Researcher: What is the target, and where does the binder sit?

Modeller: The target is an effector-binding domain-containing protein, possibly just one domain of it. The site covers a helical face rich in glycine, alanine and hydrophobic residues, plus neighbouring loops. The structures and binding outcomes here all come from computation, not measurement.

Researcher: The target sequence is: MDYEIKLLDLPAQPVLIMHAVLPVEKLPEFFGKAFGGVMAYLGEIGEAPTGMPFGAYYNLDMSALEIEAGFPVAHKLPDRGELLCKEIPAGKFVSTVHRGAYDTMVPAYEAMTEWAKTNHLEPSGVAYEYYLNDPSADPSIVAETEVRFPVKE

The starting design, an 89-residue minibinder, is: DKKKDEYNYLISMAEELIEELEDLIPEVTDEELKEILKKLKEEIKEIRKKVKDAREKDDEDFDVKEDFFYLFILRILIKILKRIVEKEQ

This is the structural model for those sequences.
């Protein structure tokens, strides 16, 4: 499968997230709480996210995934309970868009890793997944997920 | 008339989401998630009221983009949550 892989240079991005370490089986419940909680906070202050929901994955241990889930926001906001305001650092990111079900994404990760190696870029070990569309609105829409790896030159 | 179409669409979207949340909330067993969904329902009601007020005033300067994106994201989230709740039964 051919992926269009890009090197992005992005500014720092404020985000609101919830953090957890949990087995992969608990991920859907966690996403519901994280995304719902951030949306509730933003709605209470009369704001909206500035982009699509994302997950940041810090390891690959499916029995104890370390994950942050949430949304990009326009500016820094106070923490509220389990919701934390953090910043995705400015820097370079290897990026591609995967079209298909979540369980078909391994080839995208493999292609990005090989592309980074070939281009002498060192991934930091974090994977960001941005969930780009609403296939529930139109059954002909294929799910699209943008994957970003922060890298050093 | 384009502006009225935008208001009507947002109001219809908000009403659909409120109804879906009213159906979903009683089925949720996790108390933290239930409270989050109740807060989301109230926030959607406030958006509905704000847009209805703008429509009644015929306010051509009211910007709907942020409210539209908020409701659009909530529609996605609510559909995901409905599937999760159904599978846990």
């Amino acid at each position: 499968m051919d992926y269009e892989i890009k090197l992005l240079d992005l500014p720092a991005q404020p985000v609101l997230i919830m953090h957890a370490v949990l087995p992969v089986e608990k991920l859907p419940e966690f996403f519901g709480k994280a995304f719902g909680g951030v949306m509730a906070y933003l709605g209470e202050i009369g704001e909206a996210p500035t982009g699509m929901p994302f997950g940041a994955y810090y390891n690959l241990d499916m029995s104890a995934l370390e994950i942050e889930a949430g949304f990009p926001v326009a500016h820094k906001l106070p923490d509220r309970g389990e919701l934390l305001c953090k910043e995705i650092p400015a820097g370079k990111f290897v990026s591609t868009v995967h079209r298909g079900a979540y369980d078909t994404m391994v080839p995208a990760y493999e292609a990005m890793t090989e592309w980074a190696k070939t281009n002498h870029l060192e991934p930091s070990g974090v994977a960001y997944e941005y969930y780009l569309n609403d296939p529930s609105a139109d059954p002909s829409i294929v799910a699209e997920t943008e994957v970003r790896f922060p890298v050093k030159e | 008339d384009k502006k009225k179409d935008e208001y009507n669409y947002l109001i219809s979207m908000a009403e659909e989401l409120i109804e879906e949340l009213e159906d979903l909330i009683p089925e949720v067993t996790d108390e933290e998630l239930k409270e989050i969904l109740k807060k989301l329902k109230e926030e959607i009601k406030e958006i509905r009221k704000k847009v209805k007020d703008a429509r009644e005033k015929d306010d051509e300067d009211f910007d709907v983009k942020e409210d539209f994106f908020y409701l659009f994201i909530l529609r996605i989230l609510i559909k995901i949550l409905k599937r999760i709740v159904e599978k846990e039964q």

The first mutant carries L40K and L77M. The binder's L40, in helix 2, rests on target M39 and A40, and its L77, in helix 3, on target F35. Is this predicted to be the better binder?

Modeller: No, predicted far worse, with no reliable pose, so the starting design remains the running best. Lysine probably pays for burying a charge against nonpolar side chains, though the methionine may contribute.

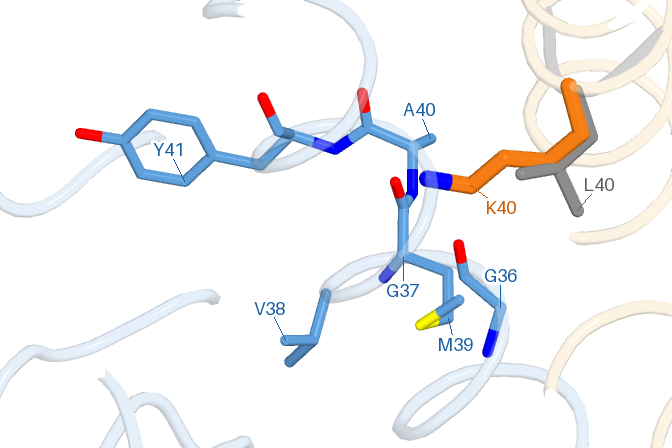
L40K is overlaid on the earlier pose near target M39 and A40, with the old side chain gray, the new one orange and target residues blue. Only one of the repeated predictions is pictured each time, with dashes for its possible hydrogen bonds; a bond that most other predictions lack is treated as absent in the text.

Researcher: Binder L33, in helix 2, only grazes target G32 and K33. Does L33F reduce binding when paired with L40Y, at the M39 and A40 contact?

Modeller: Yes, it sharply reduces predicted binding, and the binder's placement becomes uncertain. Two aromatic rings may be too bulky for helices lying so close together.

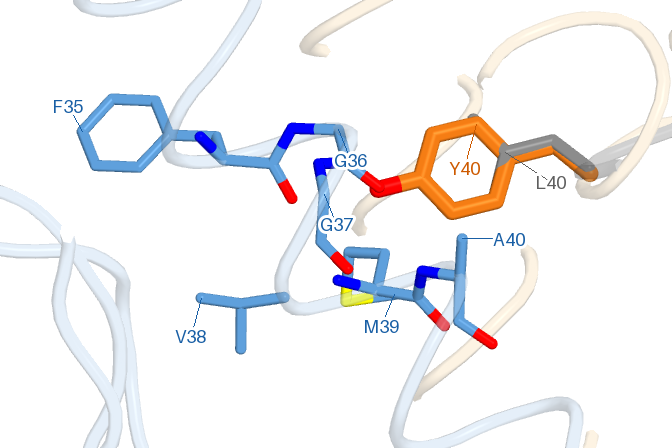
L40Y is overlaid on the earlier pose beside target G36, M39 and A40.

Researcher: In helix 3, L74 leans on target M39 and I84 on target P28. After L74R and I84V, is the binder worse than the running best?

Modeller: Yes, it is predicted to bind far worse, without a dependable pose. Arginine brings charge to a greasy contact and valine shortens another; either could hurt.

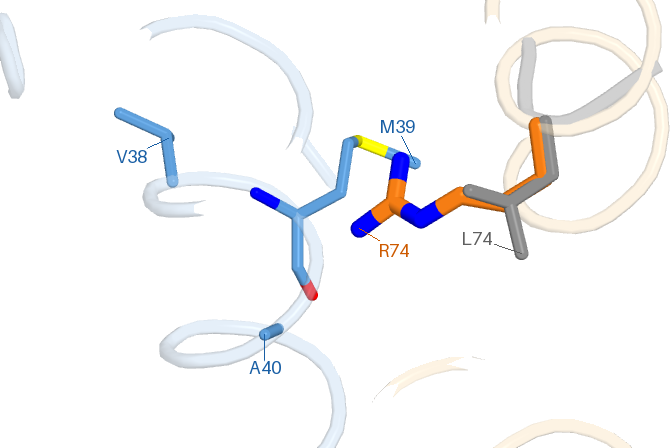
L74R is superimposed on the earlier pose near target M39.

Researcher: True or false: L40K, again replacing the leucine on target M39 and A40, would favor binding alongside F72Y, at a helix 3 position with no steady contact.

Modeller: False; the pair is predicted to strongly disfavor binding, and no clear pose emerges. Both mutants containing L40K fare badly, which casts suspicion on the lysine without isolating it.

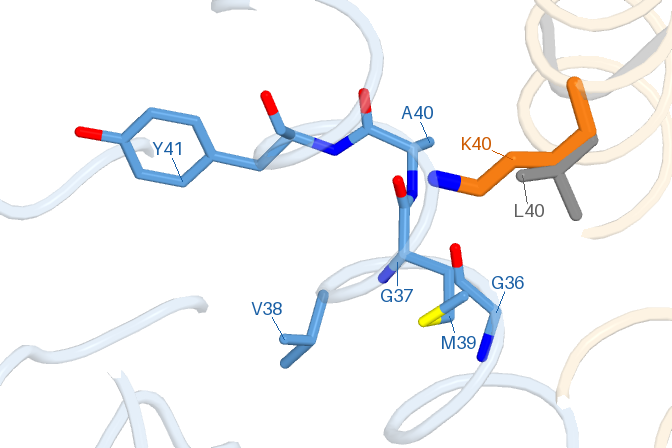
L40K is superimposed on the earlier pose near target G36, M39 and A40.

Researcher: Helix 3's E66 touches target E47 and A48 and hydrogen-bonds to the A48 backbone, while K79 has no lasting partner. Would E66Y with K79N likely compromise the binder's hold?

Modeller: Yes, severely in the prediction, which leaves the new contacts unresolved. Losing the backbone hydrogen bond is a plausible cause.

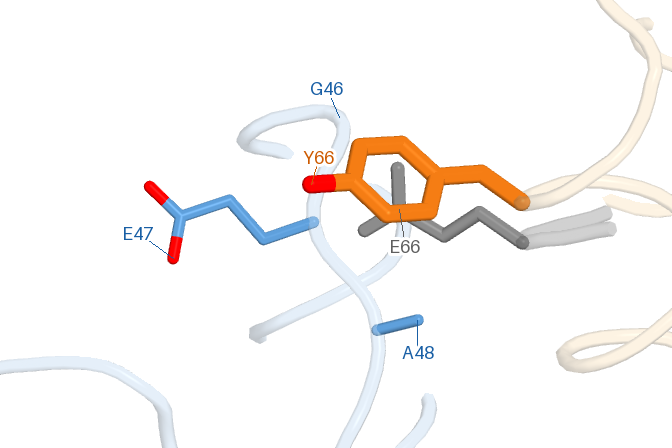
E66Y is shown beside target G46, E47 and A48.

Researcher: Helix 2's E43 lies against target A40, G43 and E44, hydrogen-bonding to the E44 backbone despite their like charges. Is E43D, with K79E at the unengaged lysine, predicted to be better?

Modeller: No, predicted far worse, with no trustworthy placement. Aspartate keeps the charge with less reach, and glutamate at 79 may repel target D134 nearby.

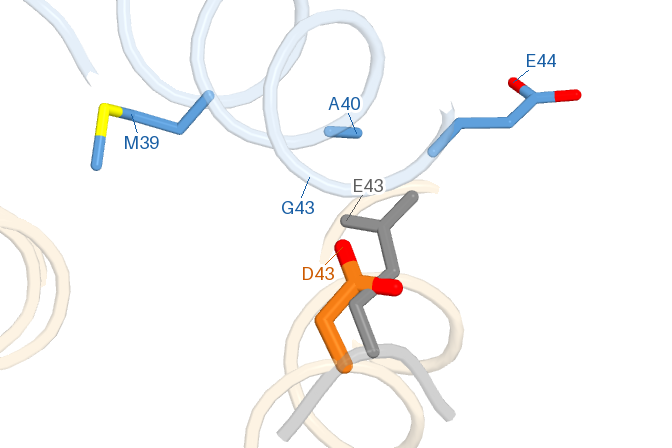
E43D is shown with target A40, G43 and E44.

Researcher: Do L77I, at the contact with target F35, and K79L, at that same lysine, reduce binding?

Modeller: Yes, computed binding falls steeply, and the pose is uncertain. Isoleucine may fit differently, or the positive charge may matter at a distance; the contacts don't explain so large a drop.

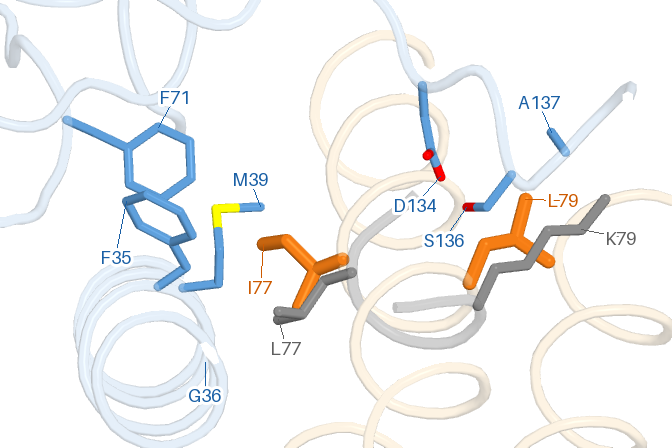
L77I and K79L appear with target F35, M39 and D134.

Researcher: Helix 2's I36 covers target K33, G36 and G37. Is the binder worse after I36V plus E43M, which replaces the glutamate bonded to target E44?

Modeller: Yes, it is expected to bind worse, and no firm pose results. Methionine cannot keep glutamate's hydrogen bond and valine covers less surface, but their effects can't be separated.

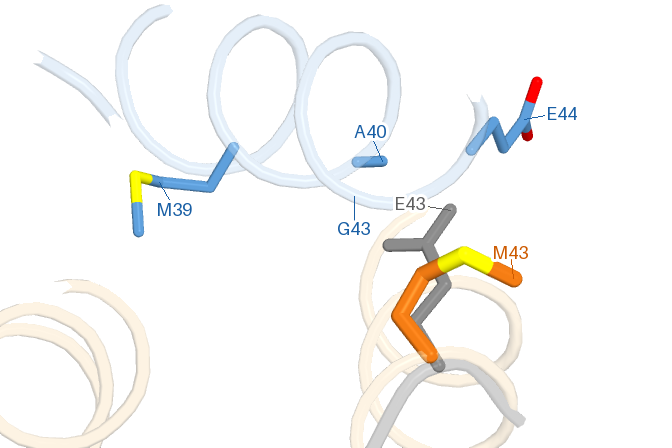
E43M is drawn near target A40, G43 and E44.

Researcher: True or false: I36S, over those target glycines, and L77V, against target F35, would favor binding.

Modeller: False; they would heavily disfavor modelled binding, leaving no credible pose. Glycines expose a flat patch that a small polar serine probably covers poorly, though valine's share is unknown.

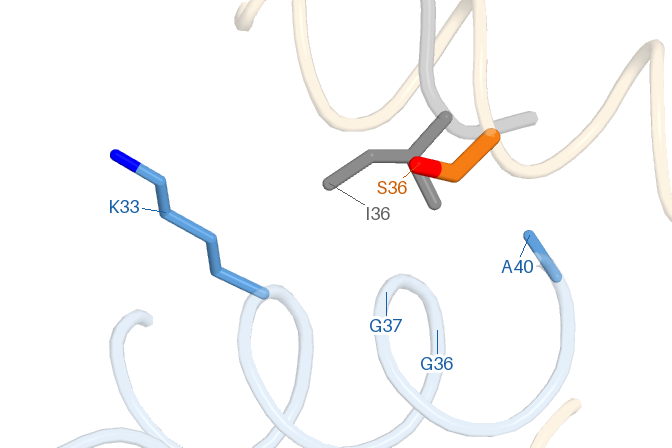
I36S is drawn with target K33, G36 and G37.

Researcher: Would E43A, at the contact with target E44, and L74W, at the one with target M39, likely compromise the hold?

Modeller: Yes, the predicted hold is far weaker, with no settled placement. Tryptophan may crowd M39, while alanine gives up most of glutamate's packing and its hydrogen bond.

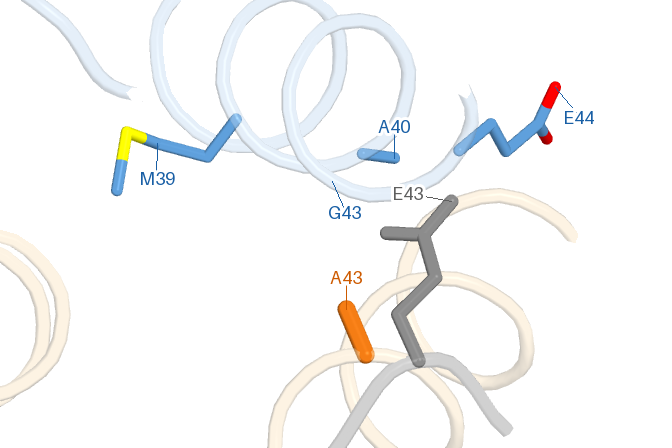
E43A appears beside target A40, G43 and E44.

Researcher: Helix 3's I73 nestles among target M39, M52 and F71. Is I73W, with I36Y over the glycine patch, predicted to be the better binder?

Modeller: No, predicted far worse, and its contacts can't be read reliably. Both isoleucines seem to occupy snug spaces, where large rings could force the proteins apart.

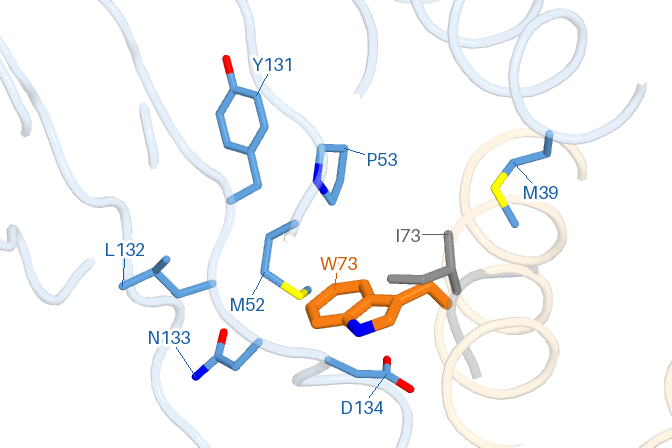
I73W is overlaid on the earlier pose near target M39, M52 and Y131.

Researcher: Do E66L, replacing the glutamate bonded to target A48, and I84M, at the contact with target P28, reduce binding?

Modeller: Yes, they greatly reduce predicted binding and give no convincing pose. Leucine's side chain cannot hydrogen-bond, and both mutants lacking E66 suffer, suggesting that bond matters, although each has a second substitution.

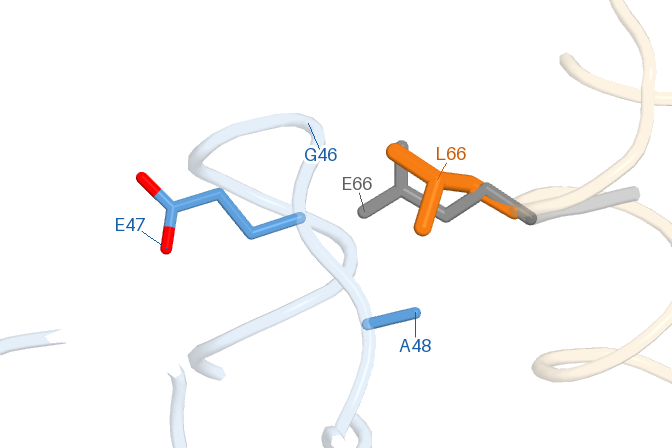
E66L appears with target G46, E47 and A48.

Researcher: Helix 3's I76 only brushes target M52 and D134, and L77 meets target F35. After I76Y and L77V, is the binder worse than the running best?

Modeller: No, it is predicted to bind better and becomes the running best. Y76 lies against target M52, P53, N133 and D134 and hydrogen-bonds to the N133 backbone. V77 keeps the F35 contact, and binder I73 gains target P49. Tyrosine's reach and polar tip probably suit these loops, though I76Y is not tested alone.

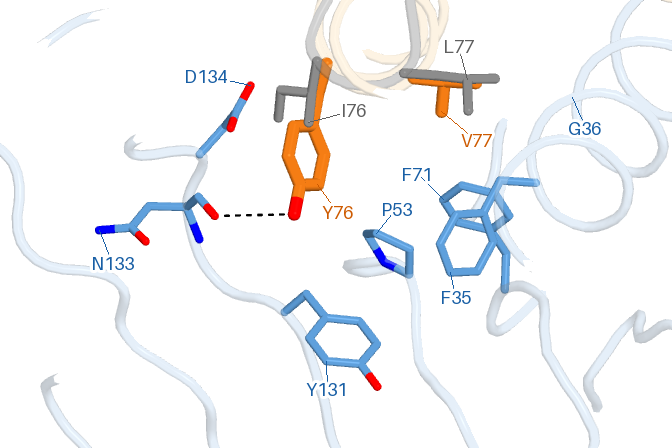
I76Y and L77V are shown with target F35, P53, N133 and D134.

Researcher: In that design, L74 rests on target M39, and K79 skims target D134 and S136. True or false: L74A with K79N would favor binding.

Modeller: True, as predicted, and both carry forward. A74 hardly reaches M39, while N79 hydrogen-bonds to D134. Binder F72 takes over target M52 from Y76, I73 loses target P49, and E43 no longer sits close to target E44's charge. The new bond may help, or alanine may let the helix settle differently. K79N is evidently tolerated here, which points toward E66Y in the earlier pairing.

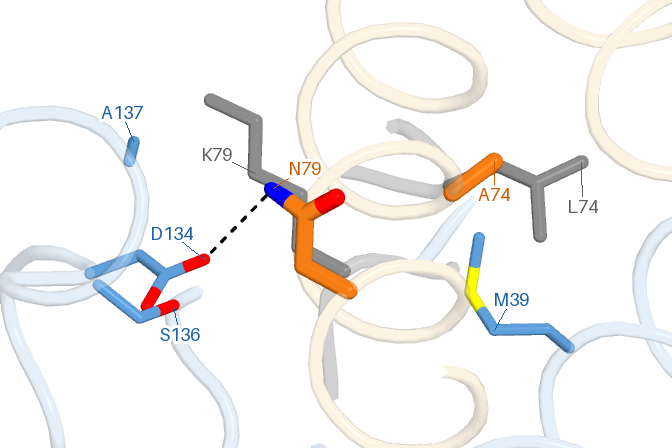
K79N and L74A are shown with target M39, D134 and S136.

Researcher: Helix 3's Y70 contacts target M39, G43 and A48 and hydrogen-bonds to the M39 backbone. I84 now touches target P28 and E29. Would Y70D with I84K likely compromise the hold?

Modeller: Yes, the computed hold is far weaker, with no reliable pose, so neither is kept. Aspartate probably cannot replace the ring's packing or reach its bonding partner, and lysine may suit P28 poorly.

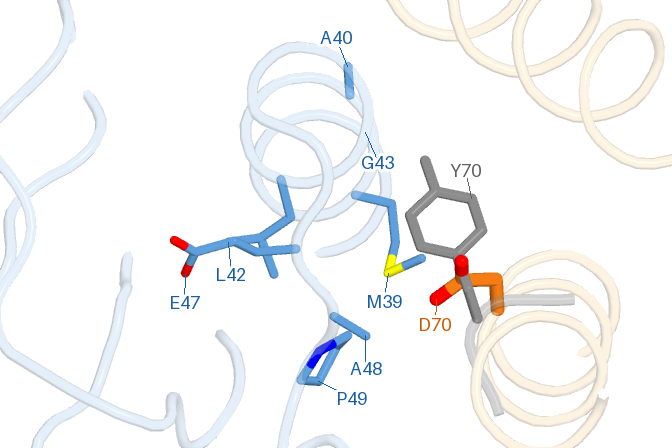
Y70D is drawn among target M39, G43 and A48.

Researcher: Binder E43 touches target G43 and E44, still bonding to the latter's backbone, and N79 bonds to target D134. Is the mutant with E43V and N79R predicted to be better?

Modeller: Yes, predicted far better, making it the running best. V43 keeps the packing, while R79 forms a salt bridge with D134 and touches target A137. Binder I73 regains target P49, and Y76 picks up target M52 and the N133 backbone bond. Removing an acid and adding a base plausibly suits both acidic spots. The hydrogen bond at 43 is dispensable here, so the earlier losses may reflect side-chain shape or the accompanying substitutions.

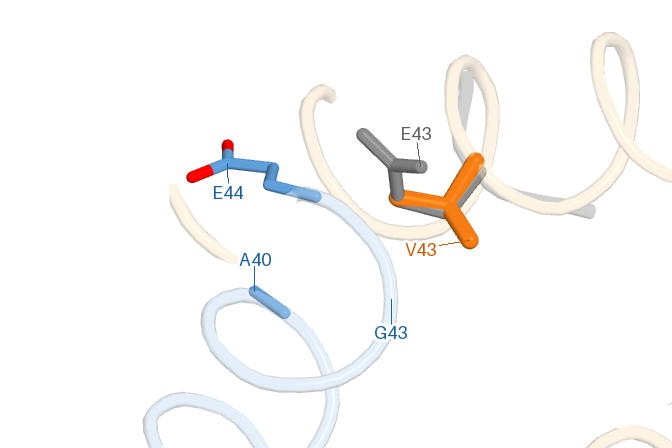
E43V is drawn beside target A40, G43 and E44.

Researcher: D30, in a binder loop, forms a salt bridge with target K33 but sits near the like-charged E29. Helix 3's F68 has no steady contact. Do D30S and F68R reduce binding?

Modeller: No, predicted binding holds, and the running best stays. Neither new residue engages the target steadily, while binder K39 gains a salt bridge with target E44. Losing an attraction and a repulsion together may roughly cancel.

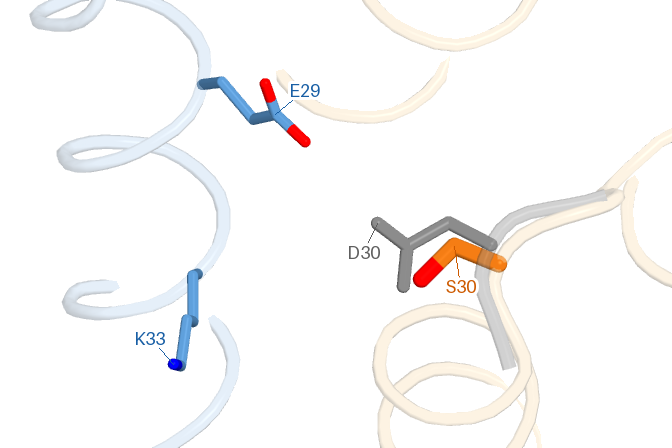
D30S appears with target E29 and K33.

Researcher: Binder L33 currently lacks a steady contact, and I36 covers target K33, G36 and G37. Is the binder worse after L33I and I36V?

Modeller: No, it is predicted to bind about the same, and neither is adopted. V36 touches only G36, but I33 picks up K33, perhaps compensating, and binder K39 again pairs with target E44.

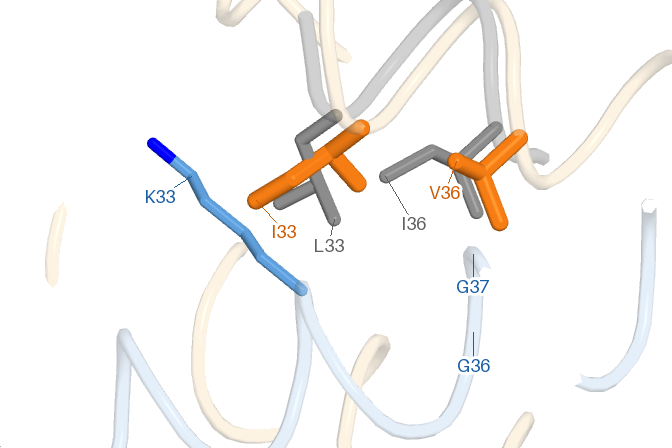
I36V and L33I appear with target K33, G36 and G37.

Researcher: Which design is best overall?

Modeller: The one carrying E43V, L74A, I76Y, L77V and K79R relative to the start. It is predicted to bind far better than the starting design, with a confidently modelled interface.

Its sequence is: DKKKDEYNYLISMAEELIEELEDLIPEVTDEELKEILKKLKEVIKEIRKKVKDAREKDDEDFDVKEDFFYLFIARYVIRILKRIVEKEQ

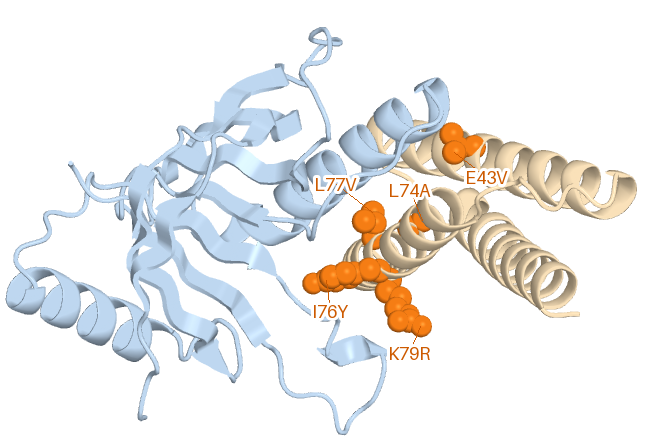
The whole final complex shows the target in pale blue and the binder in pale orange, with side chains that differ from the start as orange spheres.

Researcher: What does this target want from a binder?

Modeller: The predictions favor medium-sized hydrophobic side chains along the target helix: binder I36 over G36 and G37, L40 on M39 and A40, I73 among M39, M52 and F71, V77 on F35, and I84 on P28. Alanine suffices at binder position 74, and valine at 43.

Around that core, they favor hydrogen bonds to the target backbone, from binder E66 to A48, Y70 to M39 and Y76 to N133. They also favor positive charge near target D134, supplied by binder R79 and R83. Binder positions 30 and 68 appear tolerant.

They disfavor mutants with charge or large rings at 40 or 74, large rings at 36 or 73, serine at 36, or replacements for E66 or Y70. Because the substitutions all come in pairs, each single-position preference remains an inference.